The target is a DUF397 domain-containing protein from Actinomycetes, and the sequence used here may be just one domain of it. Its binding site combines hydrophobic strand and helix residues with loops and several acidic side chains.

Target: MSGEQPAGGEIPWIAAGGGDSPDAQQVEMRRNGDVIEVRDSLDPGGPVLRFTPAEWDAWLDGVRKGEFDHLCD

Starting minibinder, 86 residues: SMSLEEILESYFASVVNGDMDVKDAIKEVKELKKEVMAELQEEIDKVEDKEAKEDAEMGARKAKLFILLPLFFLNLIKERKEAEEQ

All structures and binding effects here are computational predictions, not measurements.

The binder docks mainly through its third helix, with help from the first. Each mutant is compared with the reference, the best design so far, which initially is the starting sequence.

F73M+E79Y+R80W+E84V, all in helix 3, is predicted to bind worse. In the reference, binder Phe73 rests against target Trp56, Trp59, Leu60 and Val63. Methionine may fill this patch less well, but the mutant has no reliable pose and the edits cannot be separated.

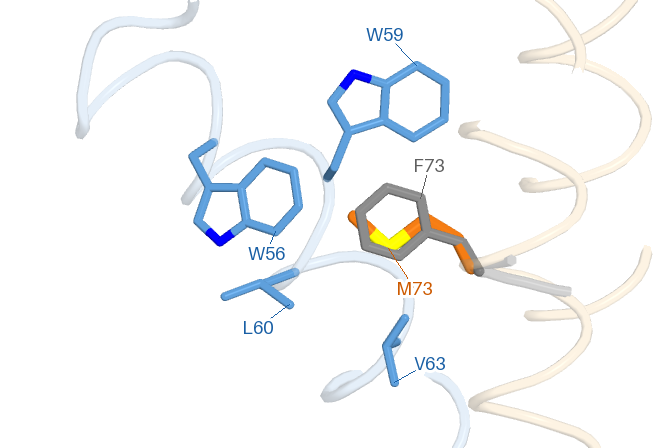
F73M beside target Trp56, Trp59, Leu60 and Val63, with the old side chain gray, the new one orange and target residues blue. The close-ups each come from a single predicted structure, whose polar contacts are dashed; the description keeps to bonds found in a majority of the models.

L68F, in helix 3, is predicted to destabilize the complex severely. Binder Leu68 lies against target Asp23 and Asp40. A rigid ring may be too bulky there, although the docking is too uncertain to show it.

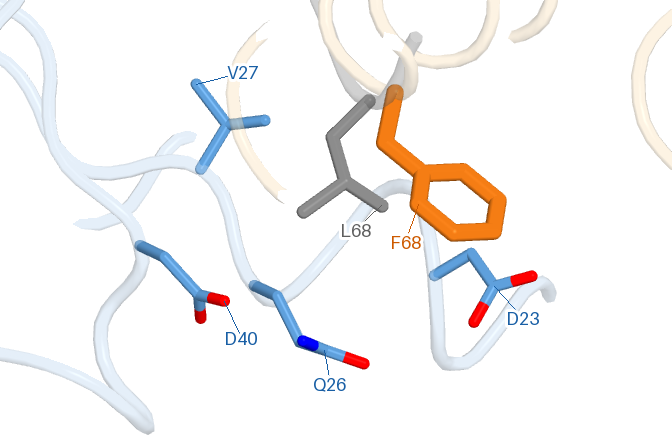
L68F overlaid on the reference pose, near target Asp23, Gln26, Val27 and Asp40.

With K30E+L65Y+N75L+E84K, the modelled interaction gets much weaker and the pose is unclear. Binder Leu65 normally nestles among target Val38, Arg39, Asp40 and Leu49, where tyrosine could be crowded. K30E also puts an acid on helix 2 near target Asp23.

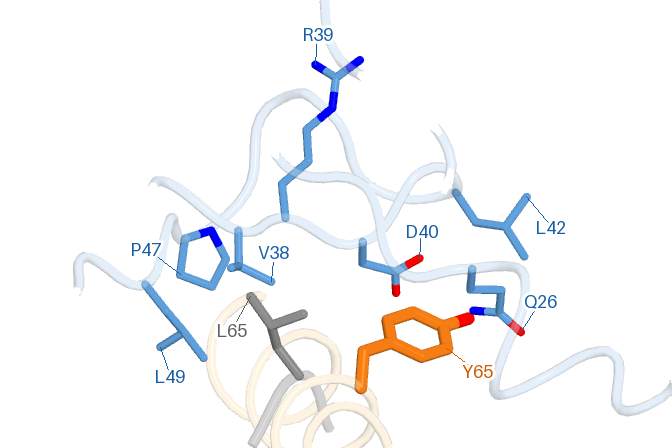
L65Y overlaid on the reference pose, among target Val38, Arg39, Asp40 and Leu49.

E9D+R61M+L69F+N75S underperforms badly in silico, with no dependable docking. Methionine cannot keep the salt bridge from binder Arg61 to target Asp43, and phenylalanine enlarges Leu69, which meets target Phe51 and Trp56. Either helix 3 change could contribute.

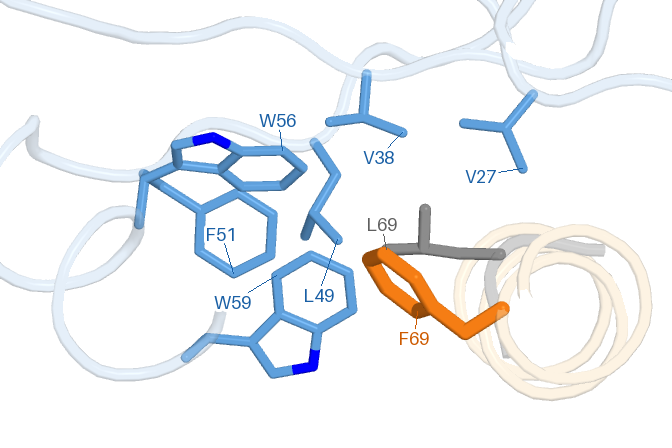
L69F near target Val38, Phe51, Trp56 and Trp59.

R61Y+P70V+K78R+E79I is predicted to bind worse. The charge that pairs with target Asp43 is again removed, but with three more helix 3 edits and an uncertain pose, the cause stays open.

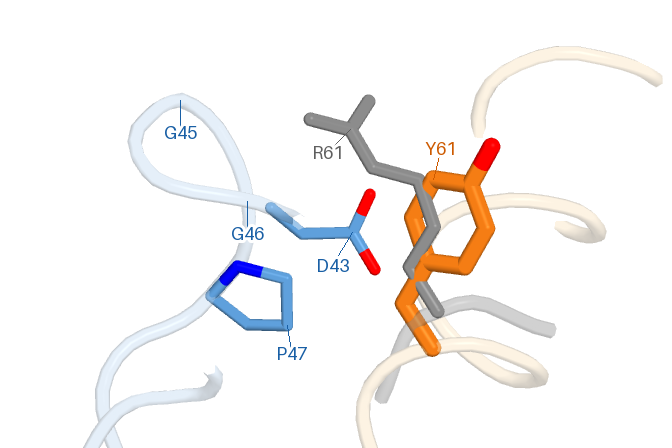
R61Y beside target Asp43, Gly45, Gly46 and Pro47.

F66K, in helix 3, is predicted to stabilize the complex greatly and becomes the reference. Binder Phe66 only grazed target Leu49, whereas lysine lies against it. Elsewhere, binder Val16, Leu76 and Ile77 gain contacts with target Lys65, Val63 and Gly66, respectively, while Phe73 loses target Leu60. A flexible chain may let the helix settle better than the ring did, and its charge may suit this acidic target.

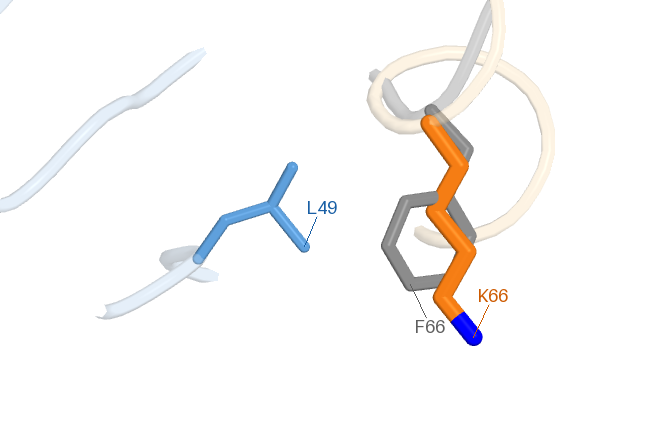
F66K next to target Leu49.

L65H+K66I+F72D+K81R makes the modelled interaction far weaker, leaving no trustworthy pose. Besides replacing the new lysine, it makes two hydrophobic helix 3 positions polar. Aspartate looks especially unsuited to replace binder Phe72 against target Ala16, Val27 and Met29.

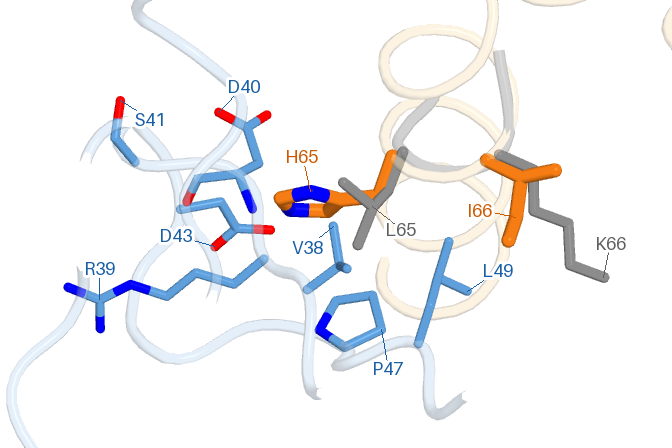
L65H and K66I overlaid on the reference pose, near target Val38, Arg39, Asp40 and Leu49.

R61Y alone is predicted to bind much worse. Binder Arg61 both pairs with target Asp43 and leans on Pro47. Tyrosine might cover a proline but cannot form a salt bridge, so the charge probably matters, though the mutant's placement is unresolved.

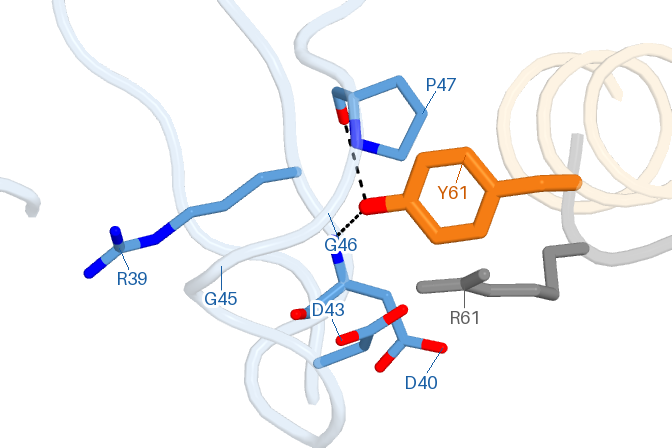
R61Y with target Asp40, Asp43 and Pro47.

V16H, in helix 1, underperforms in silico. Histidine touches target Gly66 instead of valine's partners, Gly62 and Lys65. Binder Ile77 loses target Gly66, and binder Lys81 loses its salt bridge to target Asp69, suggesting that the larger, polar ring disturbs neighboring packing.

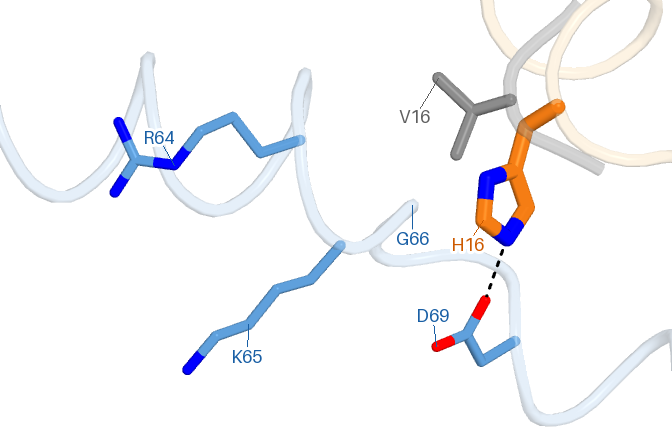
V16H near target Arg64, Lys65, Gly66 and Asp69, with the old binder overlaid on the new pose.

F72I is predicted to destabilize the complex. Isoleucine keeps target Ala16 and Val27 and adds Ala24, but no longer reaches Met29. Binder Leu76 also loses target Val63, and the Lys81 salt bridge disappears. This spot seems to need the ring's reach as well as its hydrophobicity.

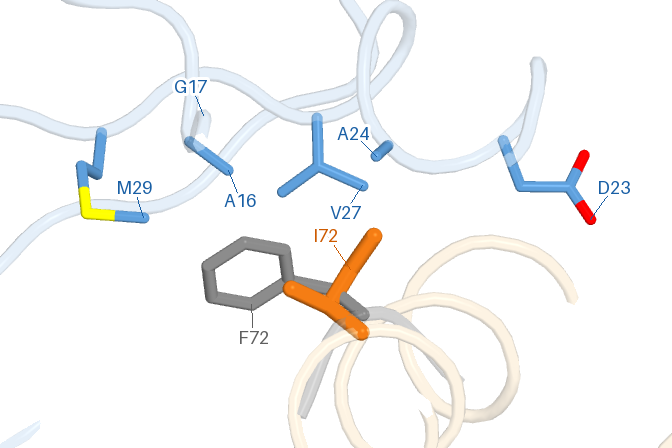
F72I among target Ala16, Ala24, Val27 and Met29.

For F12Y+R61E+L65Q+L69F, predicted binding is far worse and no clear pose emerges. Glutamate at binder position 61 would repel target Asp43, while Gln65 and Tyr12 bring polar groups to packing positions. No single edit can be blamed.

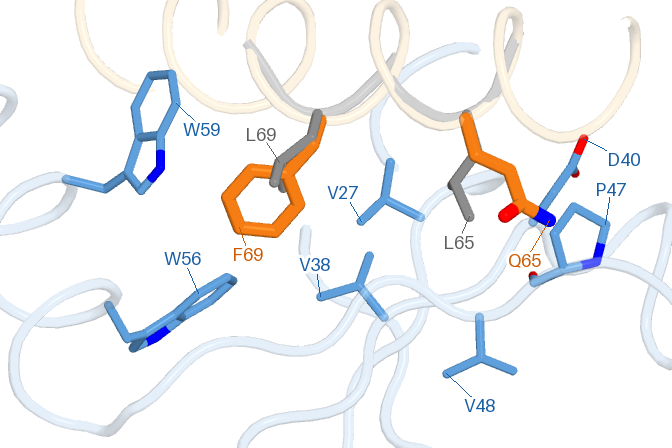
L69F and L65Q overlaid on the reference pose, near target Val38, Asp40, Trp56 and Trp59.

L65F underperforms by a wide margin in silico. The docking is ambiguous, but this edit preserves hydrophobicity, so the space between target Val38, Arg39, Asp40 and Leu49 probably selects for leucine's size and shape.

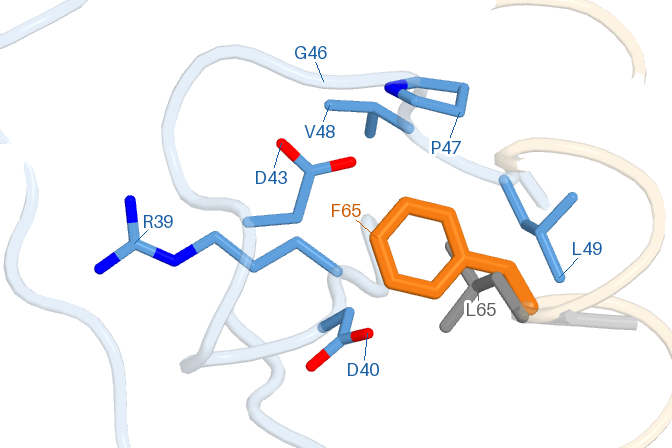
L65F overlaid on the reference pose, near target Arg39, Asp40, Pro47 and Leu49.

The modelled interaction weakens with V16N. Asparagine holds no lasting contact where valine met target Gly62 and Lys65. Binder Phe73 regains target Leu60, but Ile77 and Lys81 lose the same contacts as with V16H. Both results suggest a need for valine's compact, nonpolar bulk.

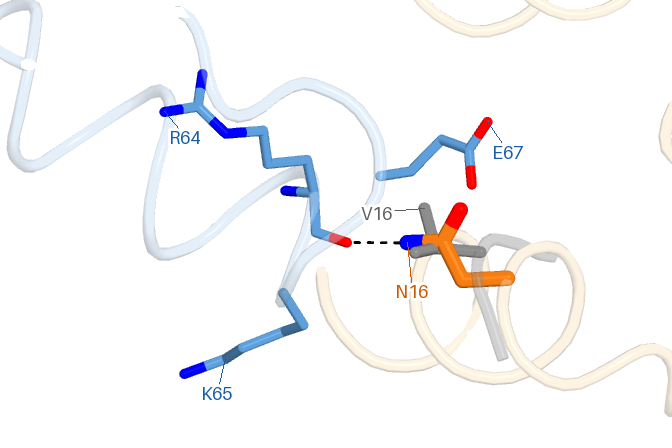
V16N near target Arg64, Lys65 and Glu67, with the old binder overlaid on the new pose.

V16A+L69M+F73Y+K81R is predicted to bind much worse. Binder Met69 adds target Val38 and Trp59 to leucine's partners, and Tyr73 trades target Trp56 for Leu60. However, binder Ala16 and Arg81 make no persistent contact, and Phe12 loses target Gly62. Extra packing in the center evidently does not guarantee a better design.

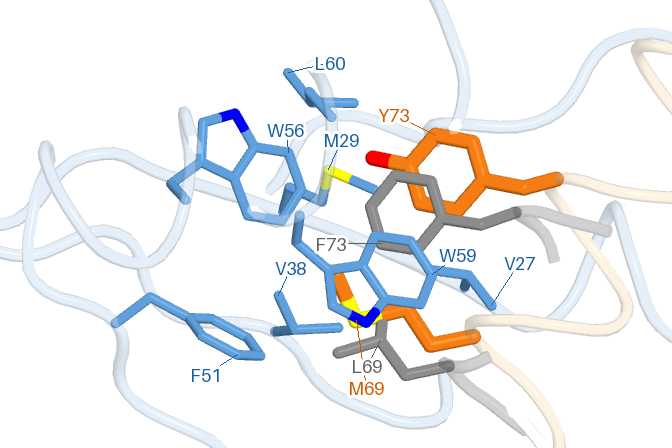
L69M and F73Y against target Val38, Phe51, Trp56, Trp59 and Leu60.

R61H+L68A+L69A+E79P is predicted to destabilize the complex sharply, and its pose is uncertain. It removes the binder's Arg61 salt bridge, trims two interface leucines and puts a proline into helix 3, any of which could be costly.

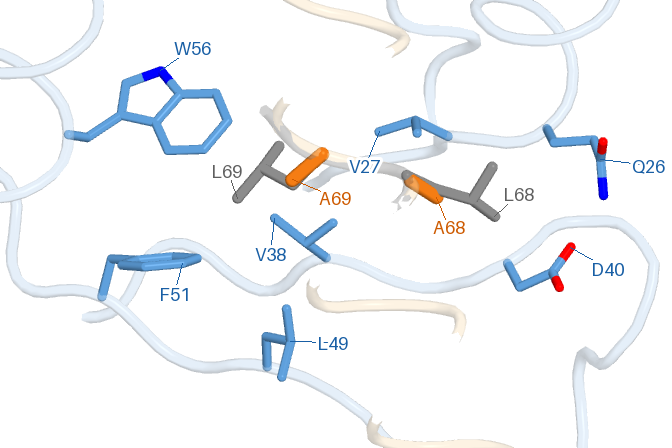
L69A and L68A overlaid on the reference pose, near target Asp40, Phe51 and Trp56.

R80K leaves the modelled interaction essentially unchanged, and the reference stays. Binder Arg80, late in helix 3, forms a salt bridge with target Glu67. Lysine lacks that bridge but still lies against Glu67 and adds target Val63, possibly an even trade.

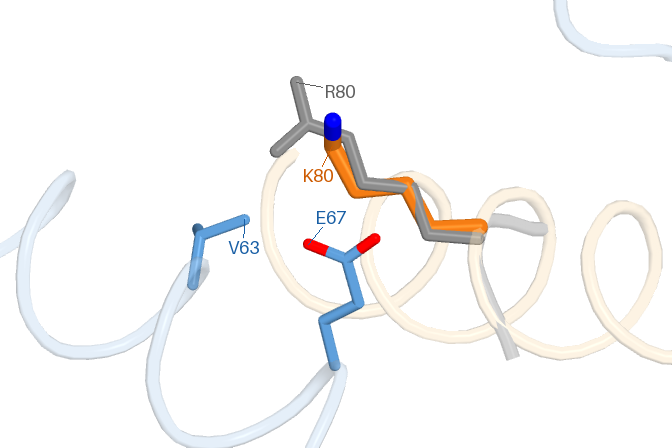
R80K beside target Val63 and Glu67.

N17S+P70M+K81R+E84H outperforms the reference in silico and is carried forward. Binder His84 hydrogen-bonds to target Glu67 and keeps contact with Phe68, replacing a glutamate that sat close to Glu67's like charge. Binder Arg81 gives up lysine's contacts with target Glu67 and Asp69 for a hydrogen bond to the Gly66 backbone. Met70 touches target Trp59 as proline did and may suit the helix better, while position 17 stays off the interface. Relief of charge repulsion is a plausible explanation, but no edit is isolated.

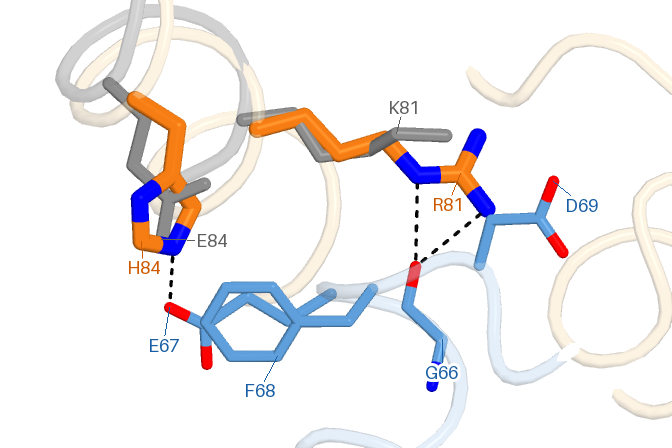
K81R and E84H with target Gly66, Glu67, Phe68 and Asp69.

The best design overall carries N17S+F66K+P70M+K81R+E84H. It has a confidently modelled interface and is predicted to bind far better than the start.

Final sequence: SMSLEEILESYFASVVSGDMDVKDAIKEVKELKKEVMAELQEEIDKVEDKEAKEDAEMGARKAKLKILLMLFFLNLIKERREAHEQ

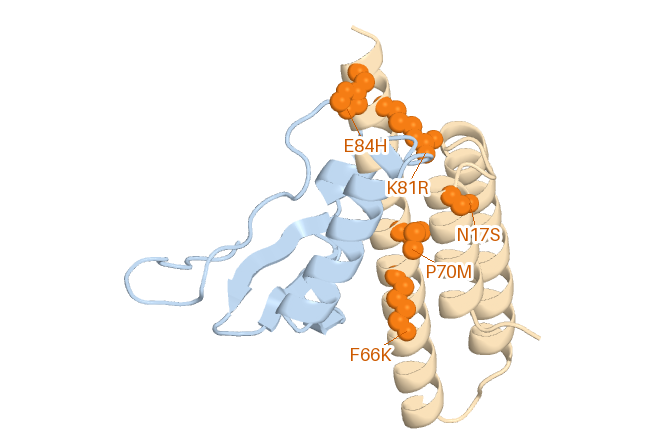
The final complex, with the target pale blue, the binder pale orange and side chains that differ from the start as orange spheres.

For this target, the predictions favor a helix with closely fitted hydrophobic side chains: leucine at binder positions 65 and 68, and phenylalanine at 72, reaching target Met29. Binder Leu69, Phe73 and Phe12 cover the patch around target Trp56, Trp59 and Val63, though their replacements were tested only in combination. Valine suits binder position 16, against target Gly62 and Lys65.

Around this core, the models prefer binder Arg61 facing target Asp43 and lysine at 66 alongside target Leu49. Position 80 accepts arginine or lysine, and, more tentatively, hydrogen-bonding side chains at 81 and 84 suit target Gly66 and Glu67. The predictions argue against phenylalanine at binder positions 65, 66 and 68, a smaller branched side chain at 72, polar residues at 16, and loss of the positive charge at 61.